# Nanobody side chains against the strands of a bacterial thioesterase domain-containing protein

A protein surface that mixes charged and nonpolar groups poses a double problem: a binder must cover the nonpolar patches while compensating any charges it shields from water. The site on this bacterial thioesterase domain-containing protein is such a surface, built mainly from β-strands that display carboxylates, a lysine and aromatic rings. All structures and outcomes described here are computed, and none rests on a binding measurement.

Target sequence: MPCIKPPLSPFGAFVGVTIDDYAEGKATCSIVLKDCHLNNGGRVHGGVLSSLADTAAGAAVRSVRPEHTFAATTDLSISFLRPPTGDKLTAVAEVFHAGKQLYRVEINIFSKNKLVAKSEATFMIVEAMIPPR

Starting nanobody: EVQLVESGGGVVQPGGSLRLSCAASGFTFRIYLMYWYRQAAGIERELIASILGNGDGYYVDSVKGRFTISRDNSENTMYLQMNSLRAEDTGLYYCATLALRGGRAQMVWGQGTLVTVSS

Computed backbone of the complex, before any changes:
Amino acid sequence: MPCIKPPLSPFGAFVGVTIDDYAEGKATCSIVLKDCHLNNGGRVHGGVLSSLADTAAGAAVRSVRPEHTFAATTDLSISFLRPPTGDKLTAVAEVFHAGKQLYRVEINIFSKNKLVAKSEATFMIVEAMIPPR
Amino acid sequence: EVQLVESGGGVVQPGGSLRLSCAASGFTFRIYLMYWYRQAAGIERELIASILGNGDGYYVDSVKGRFTISRDNSENTMYLQMNSLRAEDTGLYYCATLALRGGRAQMVWGQGTLVTVSS
Repeated sequence: MPCIKPPLSPFGAFVGVTIDDYAEGKATCSIVLKDCHLNNGGRVHGGVLSSLADTAAGAAVRSVRPEHTFAATTDLSISFLRPPTGDKLTAVAEVFHAGKQLYRVEINIFSKNKLVAKSEATFMIVEAMIPPR
Repeated sequence: EVQLVESGGGVVQPGGSLRLSCAASGFTFRIYLMYWYRQAAGIERELIASILGNGDGYYVDSVKGRFTISRDNSENTMYLQMNSLRAEDTGLYYCATLALRGGRAQMVWGQGTLVTVSS
């Protein structure tokens, strides 16, 4: 099976996020942790977790948004539940509401099969290009 | 249409083993987080195990070490290997997943397969 990779933003690439799979309002993304991902206390920086969550949510939305639209994050909230203890983070994003203009996504982030962060995101869907008739 | 069909239930003595299967269709199985629930008579369904698309699993304490959840994404099938069965494991076992229906996420259930652990 060929790996068809969705577009990853330049920032997602800089952080080191991989979009592993996405379809049907769901996405799995991962990141292999490196020293550049740590805060001053030697723990994973919250910004890494937030970037992973946003990327996974965007991929999930892309899988179900209409082709002629754009999606932009309007809200991202994240709760940091446990310090990650592995060398890899896995984010699972699921669209749980797909309205006309707003899509809502739940994201769970795991390290060693333990939930380390929980996030919720809202995306605004904007119609592209075609003026109203 | 999302469809889930459990099989493999039966009657077994304490200490015995059973392997449950969940055949899935109507969705892209490999990306879905899948669940096993069980329901004893007169009790609400309880989550017992879950598995990510990549095969990473989670278990509640009461089955940890005795049950193994797995999946074969090429066959669209999830499994639950149940070892060292106890009387309290008796119940109706369901596979489940969360699917977007009409723009809202809803839990989809199979019909269940009965496991009876008795002397």

Numbering is sequential along each chain and follows no antibody scheme. The nanobody meets the target through all three binding loops, CDR1 to CDR3. Each mutant is compared with the template, the best design so far.

## Gly103Leu

This CDR3 swap is predicted to weaken binding. Binder Gly103 forms a main-chain hydrogen bond with target Ala98, whereas the mutant has no reliably modelled binding mode. Glycine may allow a backbone conformation or close approach that leucine cannot match.

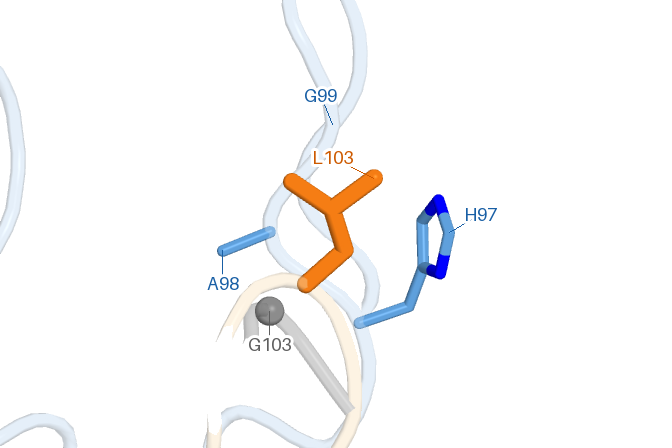
Gly103Leu near target His97, Ala98 and Gly99, with the old residue in gray, the new in orange and the target's residues in blue. Only one of the repeated predictions is pictured each time, with dashes for its possible hydrogen bonds; the text goes by what most predictions agree on, which may be fewer bonds.

## Leu52Phe

Weaker binding is also predicted for Leu52Phe, in CDR2. The leucine rests against target Val92 and Phe110, but with phenylalanine the complex becomes uncertain. Both side chains are hydrophobic, so the ring's size or shape is the likelier difficulty.

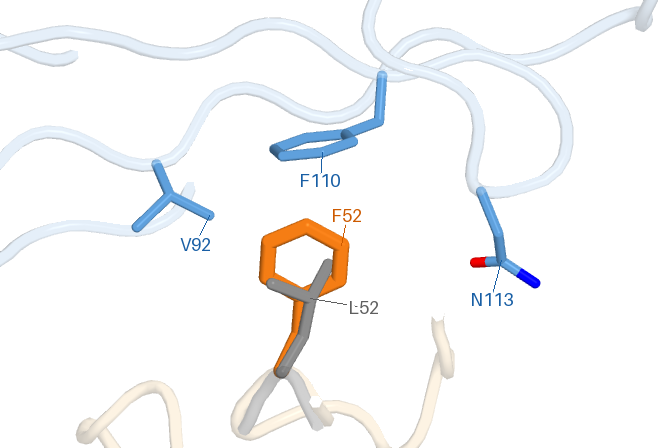
Leu52Phe beside target Val92, Phe110 and Asn113.

## Tyr32Arg

In CDR1, Tyr32Arg is predicted to weaken binding. The tyrosine hydrogen-bonds to target Glu24 and lies against both Glu24 and Lys26, while the mutant cannot be placed with confidence. Arginine could in principle pair with the glutamate, but it would also bring positive charge near the lysine.

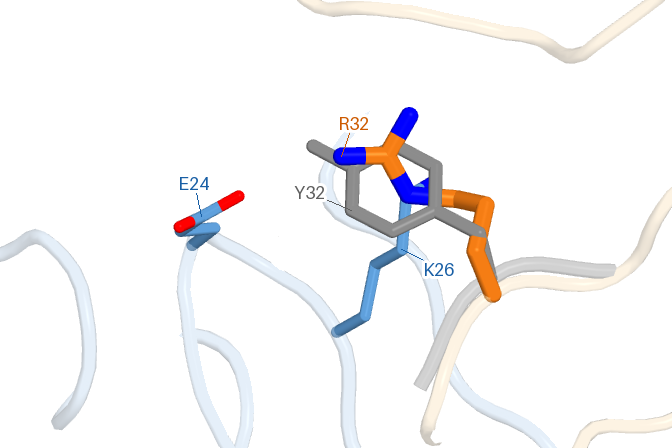
Tyr32Arg, laid onto the earlier design's pose, with target Glu24 and Lys26.

## Tyr32Thr

Threonine at the same position likewise weakens predicted binding, and no dependable complex emerges. It retains a hydroxyl but is probably too short to reproduce the contacts with target Glu24 and Lys26. Together, the two swaps suggest that tyrosine's combination of ring and distant hydroxyl matters.

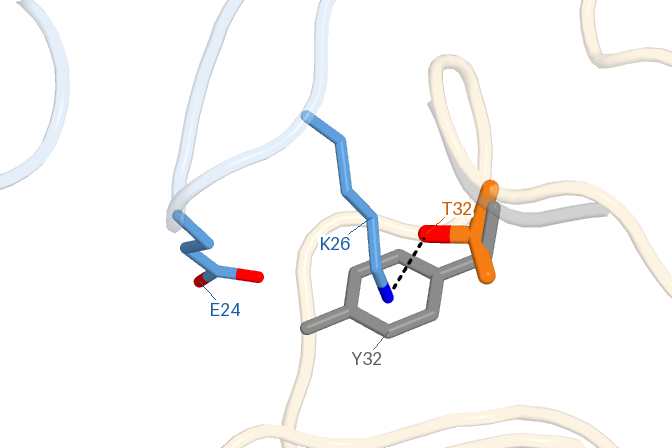
Tyr32Thr with target Glu24 and Lys26.

## Gly57Gln

The CDR2 swap Gly57Gln is predicted to weaken binding. The glycine backbone hydrogen-bonds to target Asn113, and the glutamine mutant lacks a well-defined docking geometry. An added side chain may crowd this contact or reshape the loop.

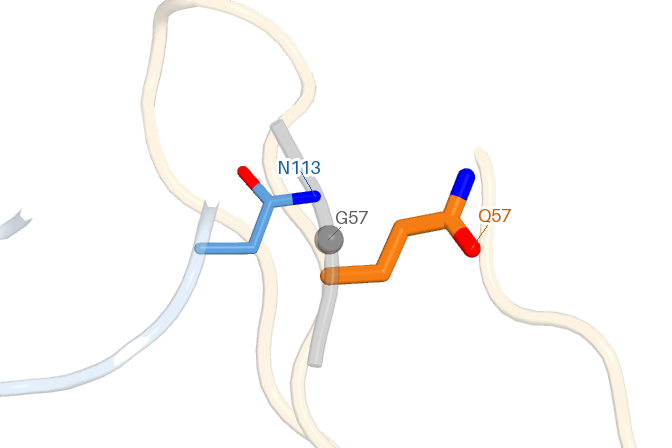
Gly57Gln next to target Asn113.

## Ile31Lys

Binding is predicted to weaken with Ile31Lys. This CDR1 isoleucine nestles against target Asp21, Lys26 and Ala27, whereas the mutant's placement is unresolved. Any attraction to the aspartate may be outweighed by lost packing and proximity to the target lysine.

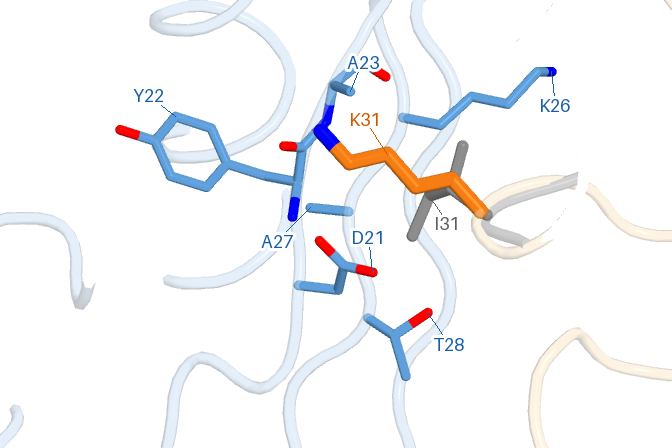
Ile31Lys, superimposed on the earlier design's pose, with target residues including Asp21, Lys26 and Ala27.

## Thr28Asn

Thr28Asn, also in CDR1, is predicted to weaken binding. Binder Thr28 hydrogen-bonds to target Glu24 through both backbone and side chain, but asparagine yields no trustworthy arrangement. Its amide can donate hydrogen bonds, though perhaps not with the geometry of the threonine hydroxyl. The starting nanobody remains the template.

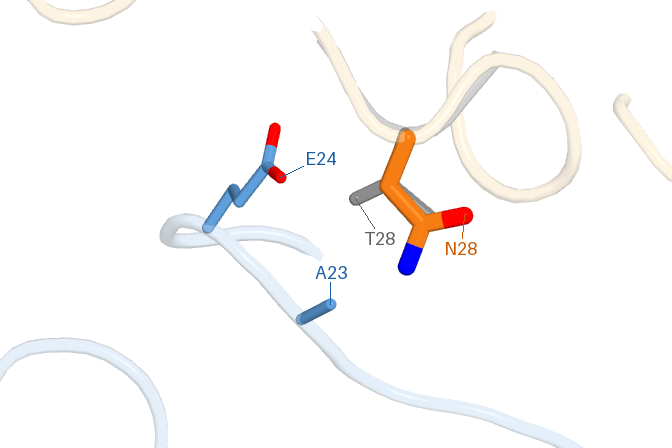
Thr28Asn alongside target Ala23 and Glu24.

## Leu98Lys

This CDR3 swap is predicted to strengthen binding greatly. Binder Leu98 makes a backbone hydrogen bond to target Lys26; the new lysine keeps it and also lies against target Glu94. A long, positively charged side chain plausibly suits this acidic neighbour, although no salt bridge is identified. The mutant becomes the template.

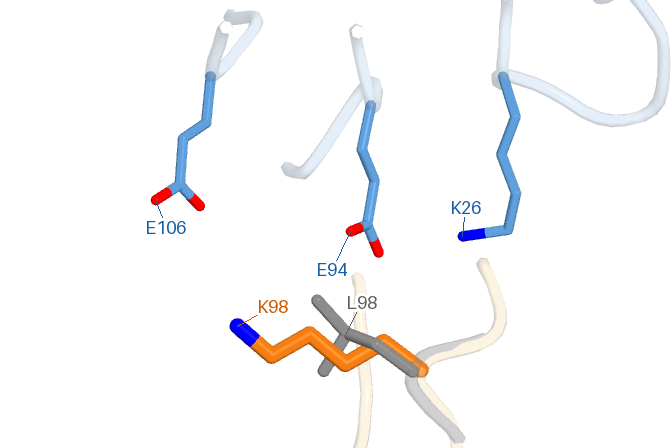
Leu98Lys among target Lys26, Glu94 and Glu106.

## Ile31Lys, revisited

On the template carrying Lys98, Ile31Lys is predicted to weaken binding severely. The isoleucine now touches target Tyr22 as well as Asp21, Lys26 and Ala27, and lysine again leaves the complex poorly defined. The preference for a branched, nonpolar side chain appears to persist despite the gain in CDR3.

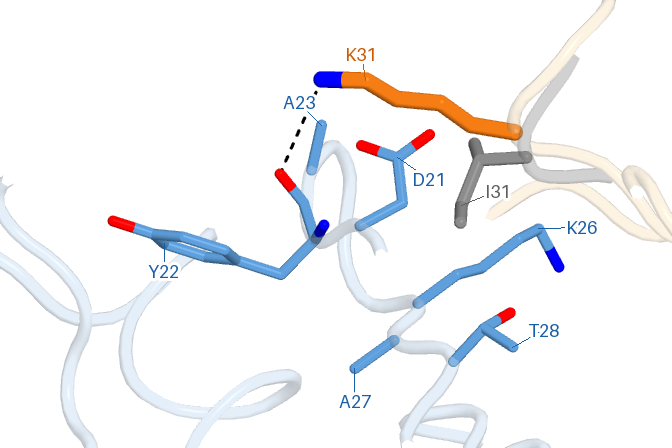
Ile31Lys with target residues including Asp21, Tyr22, Lys26 and Ala27.

## Ala105Trp

Much weaker binding is predicted for Ala105Trp. The CDR3 alanine both contacts target Phe96 and pairs with it through a main-chain hydrogen bond, whereas the mutant finds no convincing fit. Backbone pairing holds the chains close and may leave too little room for an indole ring. Alanine is retained.

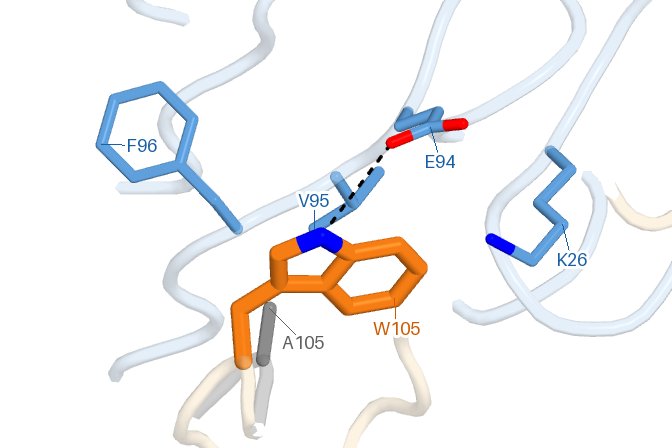
Ala105Trp near target Lys26, Glu94, Val95 and Phe96.

## Tyr58Asp

Tyr58Asp leaves predicted binding essentially unchanged. In the template, this CDR2 tyrosine leans on target Phe110 and Asn113, while aspartate makes no persistent contact with the target. The ring therefore seems to contribute little net benefit, and the swap is not carried forward.

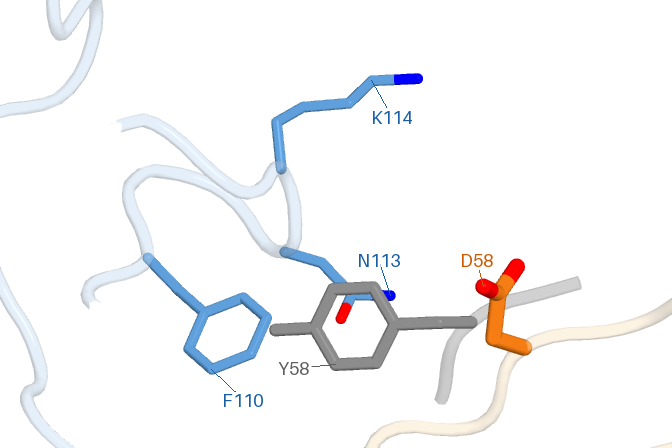
Tyr58Asp beside target Phe110, Asn113 and Lys114.

## Thr28Arg

Predicted binding stays about the same with Thr28Arg. The threonine's hydrogen bonds to target Glu24 give way to a salt bridge between arginine and target Asp21. One polar interaction apparently compensates for the other, an exchange that the shorter asparagine may be unable to make. The template keeps threonine.

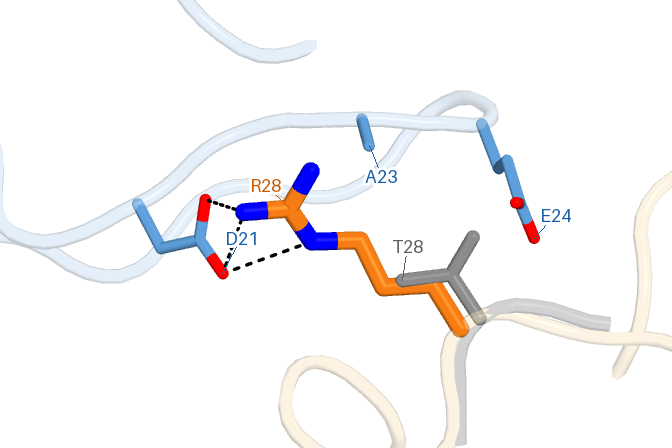
Thr28Arg with target Asp21, Ala23 and Glu24.

## Lys98Glu

This charge reversal is predicted to weaken binding sharply. The backbone hydrogen bond to target Lys26 survives, but a carboxylate now sits close to target Glu94, where the lysine previously lay. Because leucine, lysine and glutamate all make the backbone bond, the side chain, and probably its charge, accounts for their differences. Lysine stays.

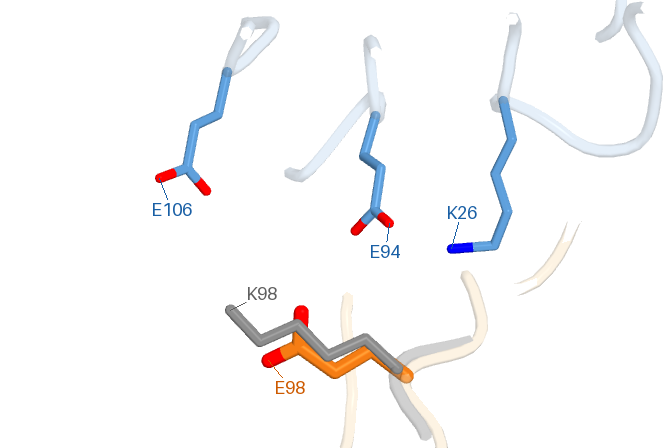
Lys98Glu among target Lys26, Glu94 and Glu106.

## Tyr58Ile

Tyr58Ile is predicted to strengthen binding. Where tyrosine touches target Phe110 and Asn113, isoleucine touches only Phe110. A compact aliphatic group may fit that ring better than either tyrosine or aspartate does, although the contacts alone do not explain the gain. The swap joins Leu98Lys in the template.

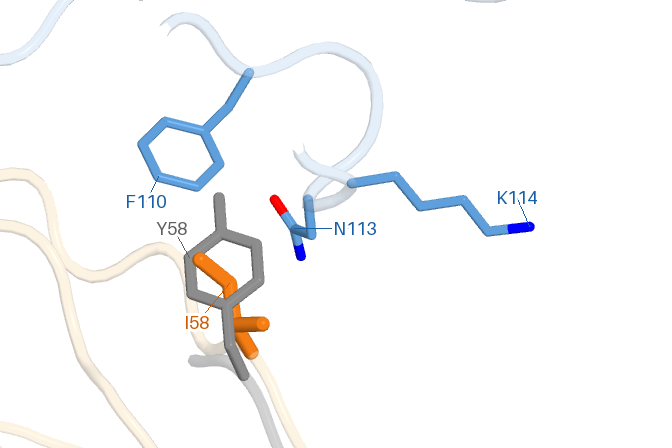
Tyr58Ile beside target Phe110, Asn113 and Lys114.

## Leu33Thr

Stronger binding is predicted for Leu33Thr, in CDR1. Leucine only grazes target Glu94, and threonine makes similarly faint contact with Val92 and Glu94. Nearby, binder Arg30 regains the packing against target Asp21 that it has in the starting design. The smaller, polar residue may help the loop settle, but such light contacts leave the cause uncertain. This swap is kept.

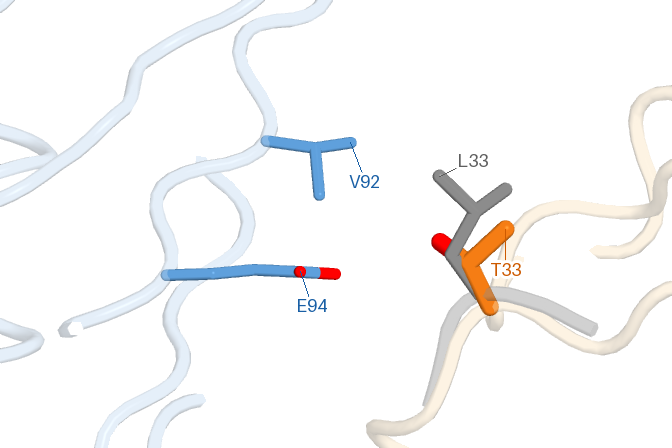
Leu33Thr with target Val92 and Glu94.

## The resulting nanobody

The best design overall is Leu33Thr+Tyr58Ile+Leu98Lys, which is predicted to bind far more strongly than the starting nanobody.

Final sequence: EVQLVESGGGVVQPGGSLRLSCAASGFTFRIYTMYWYRQAAGIERELIASILGNGDGIYVDSVKGRFTISRDNSENTMYLQMNSLRAEDTGLYYCATKALRGGRAQMVWGQGTLVTVSS

Its interface is modelled with confidence. Binder Ile58 here touches target Asn113 as well as Phe110. Binder Lys98 retains its backbone bond to target Lys26, but its packing against Glu94 is no longer evident, so its benefit may reflect general electrostatic complementarity more than a fixed contact.

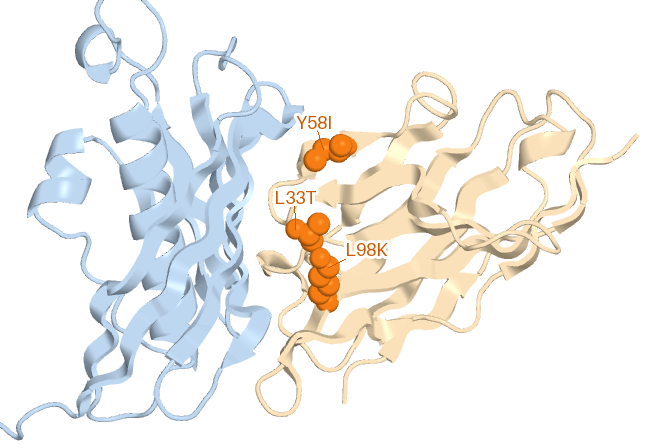
The whole final complex, with the target in pale blue, the binder in pale orange and the side chains that differ from the start as orange spheres.

## What this target wants from a binder

The predictions most clearly favor lysine at binder position 98, near target Glu94, and strongly disfavor an acid there. Elsewhere in CDR3 they favor small residues, Gly103 and Ala105, where the backbone pairs with target Ala98 and Phe96. Binder Leu100 adds nonpolar contact with target Val95 and Phe96, though no mutant tests it.

In CDR1, the favored residues are a nonpolar Ile31 against the target strands, Tyr32 across target Glu24 and Lys26, and threonine over leucine at position 33. Binder position 28 accepts threonine or arginine, each engaging a target carboxylate, while the untested Arg30 forms a salt bridge with target Asp21. In CDR2, aliphatic side chains at positions 52 and 58 suit the patch around target Phe110, and glycine is preferred at 57, where the backbone meets target Asn113.

The predictions argue against added bulk at binder positions 52, 57, 103 and 105, against positive charge at 31 or 32 beside target Lys26, and against polar substitutes such as Asn28 or Thr32 that may offer a hydrogen-bond donor in an unsuitable place.